The target is a mercuric resistance operon regulatory protein from Gammaproteobacteria, a transcriptional regulator of the bacterial response to mercury. The site studied here combines the protein's N-terminal loop with nearby helical surfaces, where hydrophobic side chains lie among polar and charged ones.

Target sequence: MALALTIGQVASLAGVSHDTIRLYERYGLIEEPPRAANGYRQYPVEAVDKLRFIQRAKTMGFALKEIQELLSIHHSSKQSCGEVRSKAQQNLAHIAEKIQELKRLEKALKALVSDCETRQPDELCSIFVSLKQKG

Starting design, a 78-residue minibinder: NPPGQVASRADLERLLDNQRAEGRAMLKTASPKDKRIIRSFLRTLADIRASKDSPNETLRRIADSVARFKSLLAAANQ

Here is the predicted structure of the unmutated complex.
Amino acid sequence: MALALTIGQVASLAGVSHDTIRLYERYGLIEEPPRAANGYRQYPVEAVDKLRFIQRAKTMGFALKEIQELLSIHHSSKQSCGEVRSKAQQNLAHIAEKIQELKRLEKALKALVSDCETRQPDELCSIFVSLKQKG
Amino acid sequence: NPPGQVASRADLERLLDNQRAEGRAMLKTASPKDKRIIRSFLRTLADIRASKDSPNETLRRIADSVARFKSLLAAANQ
């Protein structure tokens, strides 16, 4: 079953810009699609899900190089079971580190909320004081 | 196309008609299990064609339906 999407349709479905799609093609995160006779890119429907995955990983703080490694787990049928397991274990360790970073941020935001609840409305919130002192 | 619209209604109807024709052709040689998956897909496409959804929502439903159909067929052949 072949459904060919234009770059505008893929961008709309995935919630990304045309330039973002072209950037990901240049970095090899997604394959450059075949072109129709009129020269337009013809994206498969699978490109939408891959783009959505890439955007979610970026939102979680993964660098594009890290996202490329995550994507490689899904694409290689030629890798041995041991290679797939090793890549998955490395990604699990990295994800665990990101979870800890997010937990630290959550703790800081909770402290800010608590601090602002006990302060006068005209007082400077502690998070801005802390950020300024680190500069 | 109007601002923010990535496909005309005519384009979407052509996409739907092409997918429905391809699905009907697959029925001719499909296993009984695959036939159930294909018939469900064709019903979904007919429902999308009959709907009053916006062109962008229609495109989204077509793309999601095709992706789900391909996934179900792949699982059925494993």

Every structure and outcome below reflects how a structure prediction model sees the interface, and none is a laboratory measurement.

In the starting design, binder residues Gln19, Glu22, Phe41 and Phe69 gather around target Met1, while binder Leu15, Ile62 and Val66 meet target Leu3. The binder's third helix also reaches target Gln9, Leu13, Val45 and Glu46, and its loop residue Val6 rests against target Gly8, Gln9 and Ser12. This design is the first lead, and each trial makes one or more swaps in the current lead.

Trial 1 tests Lys33Glu/Arg60Val. By the model's reckoning, this variant is a far weaker binder than the current lead. Binder Lys33, in helix 2, has no consistent contact with the target, whereas Arg60, in helix 3, lies against target Leu13. The variant cannot be placed reliably on the target. A short, branched valine may fail to replace the long aliphatic stem of arginine, but the effects of the two swaps cannot be separated.

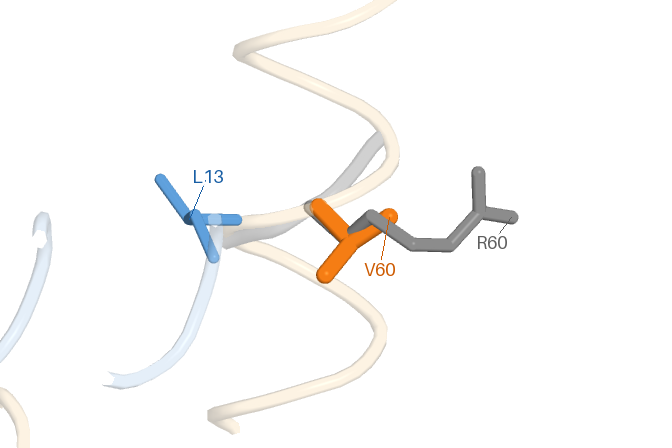
Arg60Val is laid onto the earlier design's pose beside target Leu13, with the old side chain in gray, the new one in orange and the target residue in blue. Each close-up shows one of several predicted models, with close polar atoms joined by dashes; the discussion ignores those that don't recur across predictions.

Trial 2 tests Asp11Glu. Relative to the current lead, the swap is predicted to favor complex formation. Aspartate at this helix 1 position makes no lasting contact, but glutamate forms a hydrogen bond to target Gln9. The extra methylene probably gives the same carboxylate the reach it needs. Binder Ala63 also gains contact with target Leu13, and the variant becomes the current lead.

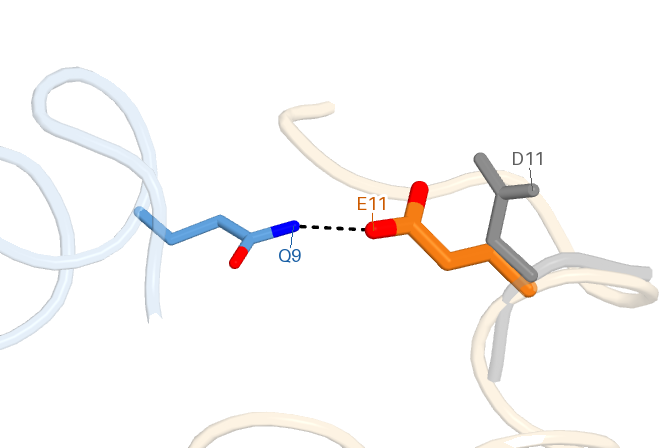
Asp11Glu is shown with target Gln9.

In trial 3, Gly23Tyr is introduced into the current lead, and predicted binding is greatly weakened. Binder Gly23, in helix 1, only grazes target Met1, and the tyrosine variant has no dependable docked position. The likely cause is crowding, since a large ring replaces a residue with no side chain right beside the target's N-terminus.

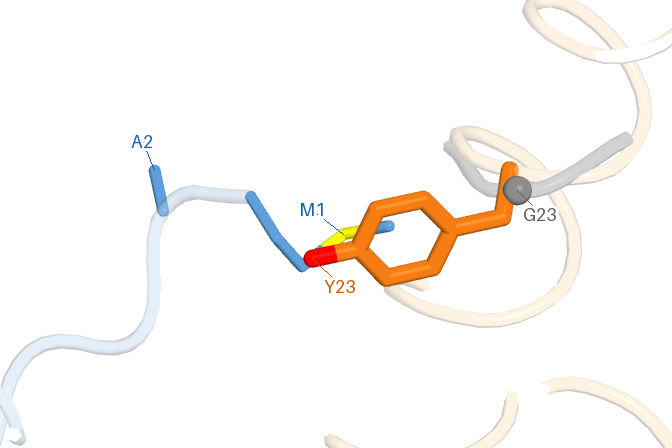
Gly23Tyr is overlaid on the earlier design's pose, with target Met1 and Ala2.

As for Ala63Ile, in trial 4, the binder ends up with far worse modelled binding. Binder Ala63 sits in helix 3 against target Leu13, and with isoleucine there the model settles on no convincing complex. A hydrophobic residue suits a leucine neighbor in principle, so the trouble may lie in the particular length and shape of isoleucine in a limited space.

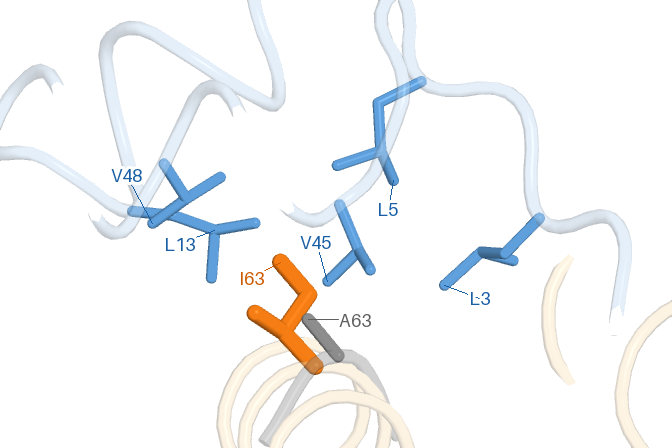
Ala63Ile is laid onto the earlier design's pose among target Leu3, Leu5, Leu13, Val45 and Val48.

With Phe41Asp in place in trial 5, the binder is predicted to underperform the current lead by a wide margin. Binder Phe41 extends from helix 2 to target Met1, making the kind of aromatic and methionine pairing that is common in protein interiors. The aspartate variant yields no reliable pose. Its short, charged side chain presumably removes a nonpolar wall around the methionine and is itself costly to bury.

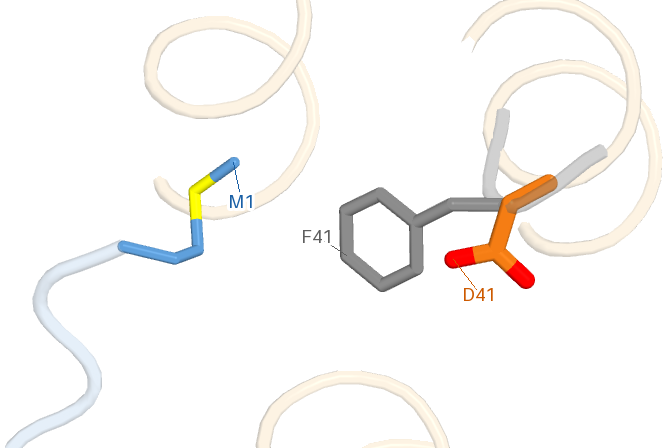
Phe41Asp is superimposed on the earlier design's pose next to target Met1.

Trial 6 tests Gln19Phe. Taken alone, this variant is expected to bind the target far less tightly than the current lead. Binder Gln19, in helix 1, lies against target Met1 and hydrogen bonds to the backbone of target Ala2. Phenylalanine instead touches target Leu3 and Val45, and the binder adopts a different pose. The ring cannot replace the amide's hydrogen bond, which may help hold the target's loop in register.

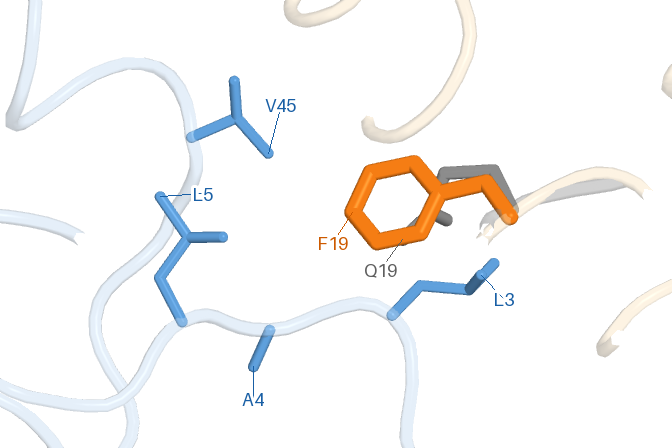
Gln19Phe is shown with target Leu3, Ala4, Leu5 and Val45, the old binder being laid onto the new pose.

Trial 7 tests Leu15Phe. By the model's reckoning, the variant is a much weaker binder than the current lead. Binder Leu15, in helix 1, makes an aliphatic contact with target Leu3, and no trustworthy arrangement emerges with phenylalanine. Both residues are hydrophobic, which suggests that the broad, rigid ring is a poor fit for the space.

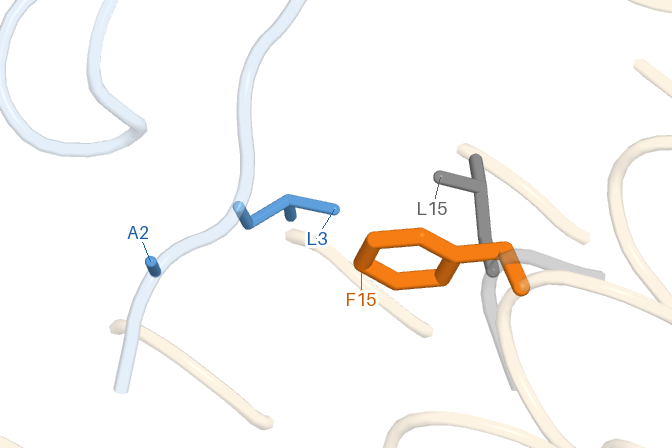
Leu15Phe is laid onto the earlier design's pose near target Ala2 and Leu3.

Trial 8 tests Ala67Thr. Relative to the current lead, the swap seems to leave predicted complex formation essentially unaffected. Binder Ala67, in helix 3, rests on target Val45, while threonine only brushes target Val45 and Asp49. The position apparently accepts a somewhat larger, more polar residue without gaining useful packing from it. The current lead keeps alanine.

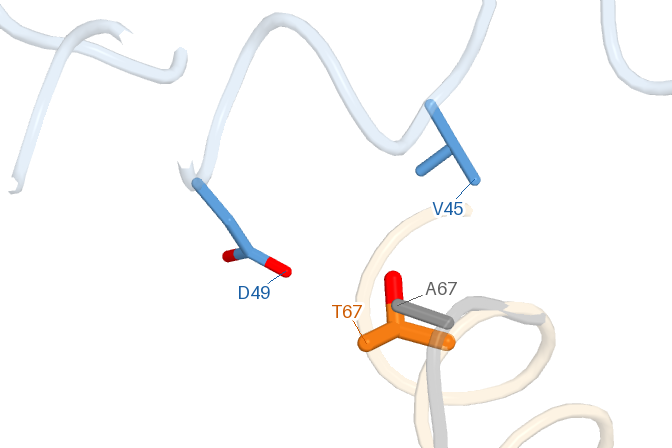
Ala67Thr is shown with target Val45 and Asp49.

When Glu11Gln/Leu59Val is introduced in trial 9, computed binding is sharply weakened. In the current lead, binder Glu11 hydrogen bonds to target Gln9, and binder Leu59, in helix 3, lies across target Gln9 and Leu13. The variant has no well-defined placement. Glutamine can still form hydrogen bonds but lacks the charge, and valine is shorter than leucine and less suited to a helix. Either swap, or both, could be responsible.

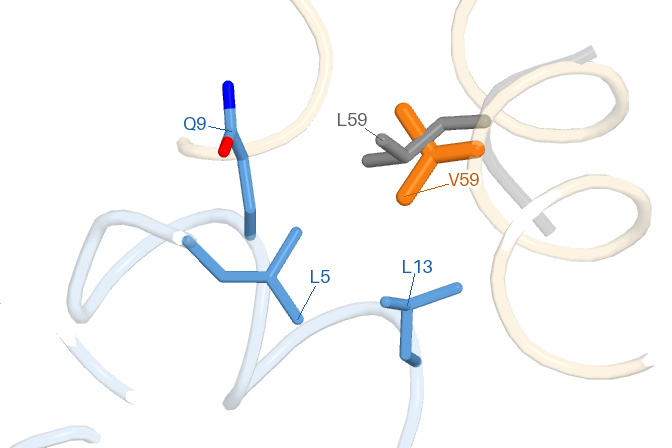
Leu59Val is overlaid on the earlier design's pose, with target Leu5, Gln9 and Leu13.

As for Leu59Phe/Arg60Phe, in trial 10, the binder is predicted to end up binding far worse. Both original helix 3 residues touch target Leu13, and Leu59 also meets target Gln9. The model cannot dock the variant with confidence. Two adjacent rings may be too bulky for the helix to lie against this surface, although neither swap is tested alone.

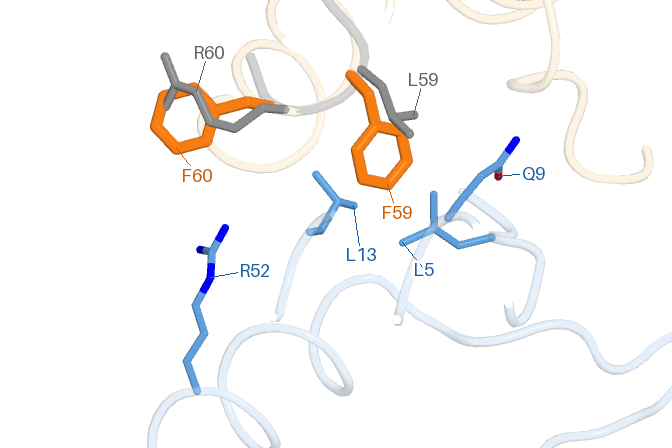
Leu59Phe/Arg60Phe is laid onto the earlier design's pose beside target Leu5, Gln9, Leu13 and Arg52.

With Gln19Leu in place in trial 11, the binder appears in the model to fall far short of the current lead. No credible pose replaces the one in which binder Gln19 meets target Met1 and the backbone of target Ala2. Leucine is close to glutamine in size but has no polar group on its side chain. Together with the phenylalanine result, this points to a need for the amide rather than merely a limit on bulk.

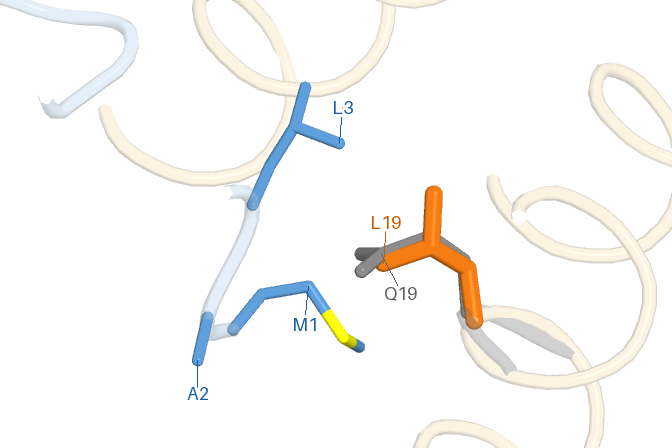
Gln19Leu is superimposed on the earlier design's pose, with target Met1, Ala2 and Leu3.

Trial 12 tests Leu15Met. Taken alone, this swap is expected to give tighter binding than that of the current lead. Methionine lies against target Leu3 just as leucine does, so the contacts do not explain the gain. One possibility is that its flexible, unbranched chain adapts to the target's loop better than branched leucine or rigid phenylalanine. The variant becomes the current lead, which now carries Asp11Glu/Leu15Met.

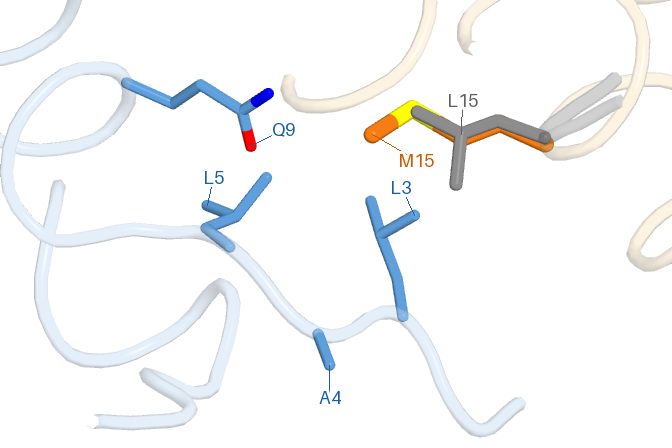
Leu15Met is shown with target Leu3, Ala4, Leu5 and Gln9.

Trial 13 tests Gln19Tyr. By the model's reckoning, this is a far weaker binder than the current lead. Tyrosine retains glutamine's partners and extends them, touching target Met1, Ala2 and Leu3 and hydrogen bonding to the backbone of the latter two. Elsewhere, however, binder Glu22 loses the hydrogen bond it makes to the target Ala2 backbone in the current lead, and binder Ile62 and Val66 lose contact with target Leu3. The larger side chain seems to make its own contacts at the expense of the surrounding interface.

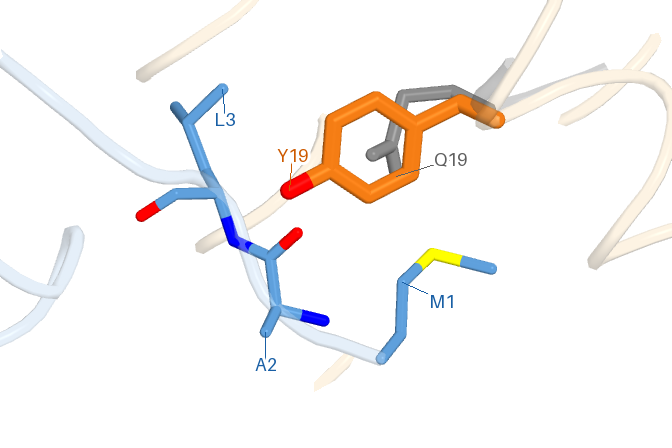
Gln19Tyr is shown with target Met1, Ala2 and Leu3.

Trial 14 tests Phe41Lys. Relative to the current lead, the swap is predicted to strongly disfavor complex formation. The binder ring that meets target Met1 is removed, and the variant's position on the target is uncertain. Since aspartate and lysine fare similarly despite their opposite charges, the likely requirement is a large nonpolar surface. The ring may also support the binder's own fold.

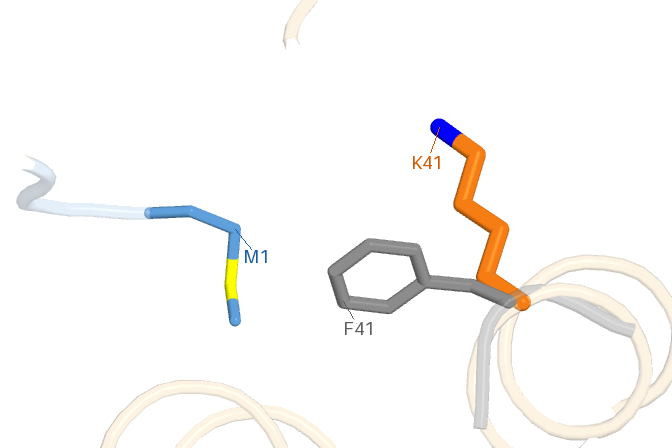
Phe41Lys is laid onto the earlier design's pose next to target Met1.

When Glu22Asp/Lys70Met is introduced in trial 15, modelled binding is greatly weakened. In the current lead, binder Glu22, in helix 1, touches target Met1 and hydrogen bonds to the backbone of target Ala2. Binder Lys70, in helix 3, lies along target Met1, hydrogen bonds to its backbone and forms a salt bridge with target Glu46. The variant gives no reliable complex. Aspartate may be too short to reach its partner, and methionine cannot make lysine's polar contacts, but the share of each swap is unknown.

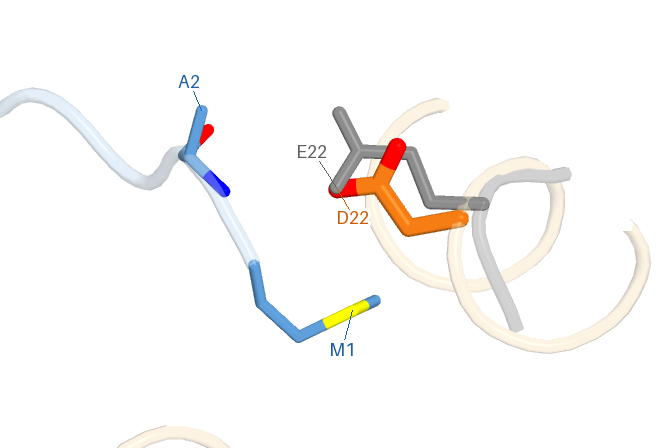
Glu22Asp is overlaid on the earlier design's pose, with target Met1 and Ala2.

As for Ala63Val/Ala67Leu, in trial 16, the binder ends up with better predicted binding. Binder Val63 reaches target Leu5 and Val45 as well as Leu13, the partner of the original alanine. Binder Leu67, a helical turn away, keeps the contact with target Val45 and adds target Asp49. Nearby, binder Val66 gains contact with target Val45, while binder Ile62 parts from target Leu3. The larger aliphatic residues probably fill space between helix 3 and the target, with valine perhaps fitting where isoleucine, one carbon larger, does not. The gain belongs to the pair, and both swaps pass into the current lead.

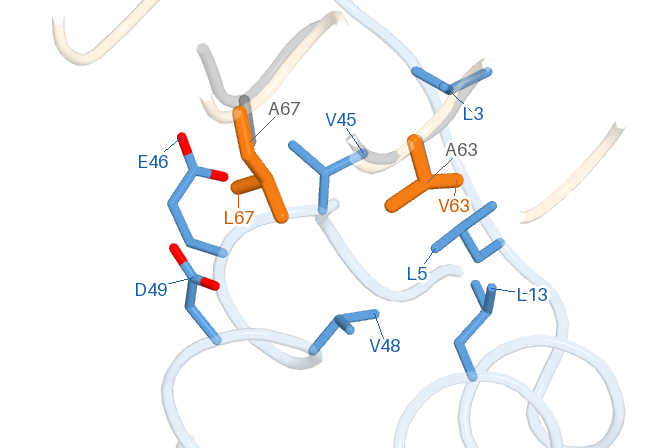
Ala63Val/Ala67Leu is shown among target Leu3, Leu5, Leu13, Val45, Glu46, Val48 and Asp49.

With Ala7Val/Arg60Glu in place in trial 17, the binder appears to roughly match the current lead in predicted binding. Binder loop position 7 only skims target Gln9, whether as alanine or valine. Binder Glu60 preserves arginine's contact with target Leu13 and adds a salt bridge to target Arg52, but binder Val66 and Lys70 lose contact with target Val45. These changes may offset one another, and neither swap is carried forward.

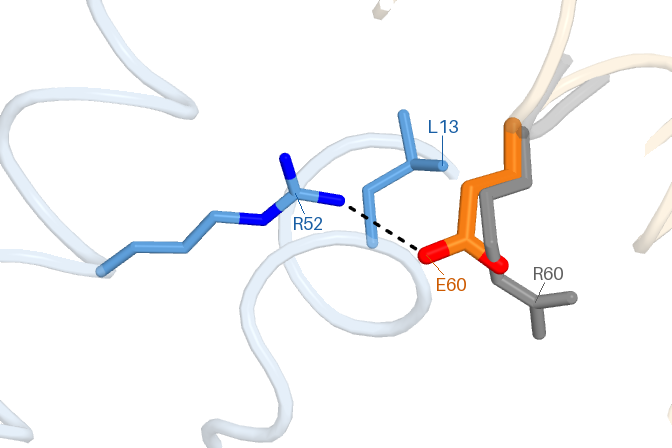
Arg60Glu is shown with target Leu13 and Arg52.

The best design in the series is the trial 16 variant, which differs from the start by Asp11Glu/Leu15Met/Ala63Val/Ala67Leu. It is predicted to bind far better than the starting design. Its interface is modelled with confidence and also includes a salt bridge between binder Asp64 and target Arg52.

Final design: NPPGQVASRAELERMLDNQRAEGRAMLKTASPKDKRIIRSFLRTLADIRASKDSPNETLRRIVDSVLRFKSLLAAANQ

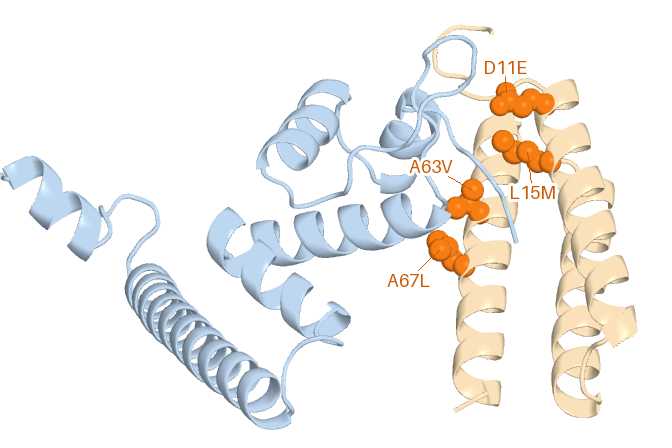
The whole final complex is shown with the target in pale blue, the binder in pale orange and the side chains that differ from the start as orange spheres.

The predictions favor a binder that surrounds the target's N-terminus with nonpolar surface while satisfying its exposed backbone. Binder Phe41 and Phe69 supply rings for target Met1, and binder Gln19, Glu22 and Lys70 supply long polar side chains that bond to the backbone of target Met1 or Ala2, with the lysine also pairing with target Glu46. Glutamine is preferred to every replacement tried at binder position 19, and flexible methionine is the best residue tried at position 15, against target Leu3.

Along the target's helices, the predictions favor glutamate at binder position 11, long enough to reach target Gln9, which binder Val6 and Leu59 also contact. They favor valine at binder position 63 together with leucine at 67, covering the patch formed by target Leu5, Leu13 and Val45. Binder position 60 appears to accept either charge on a side chain that still reaches target Leu13. The binder swaps to avoid are those that put a charge at position 41, aromatic rings at 15, 19 or 23, leucine at 19 or isoleucine at 63. Replacing binder Glu22, Leu59 or Lys70 also looks risky, though that evidence comes only from paired swaps.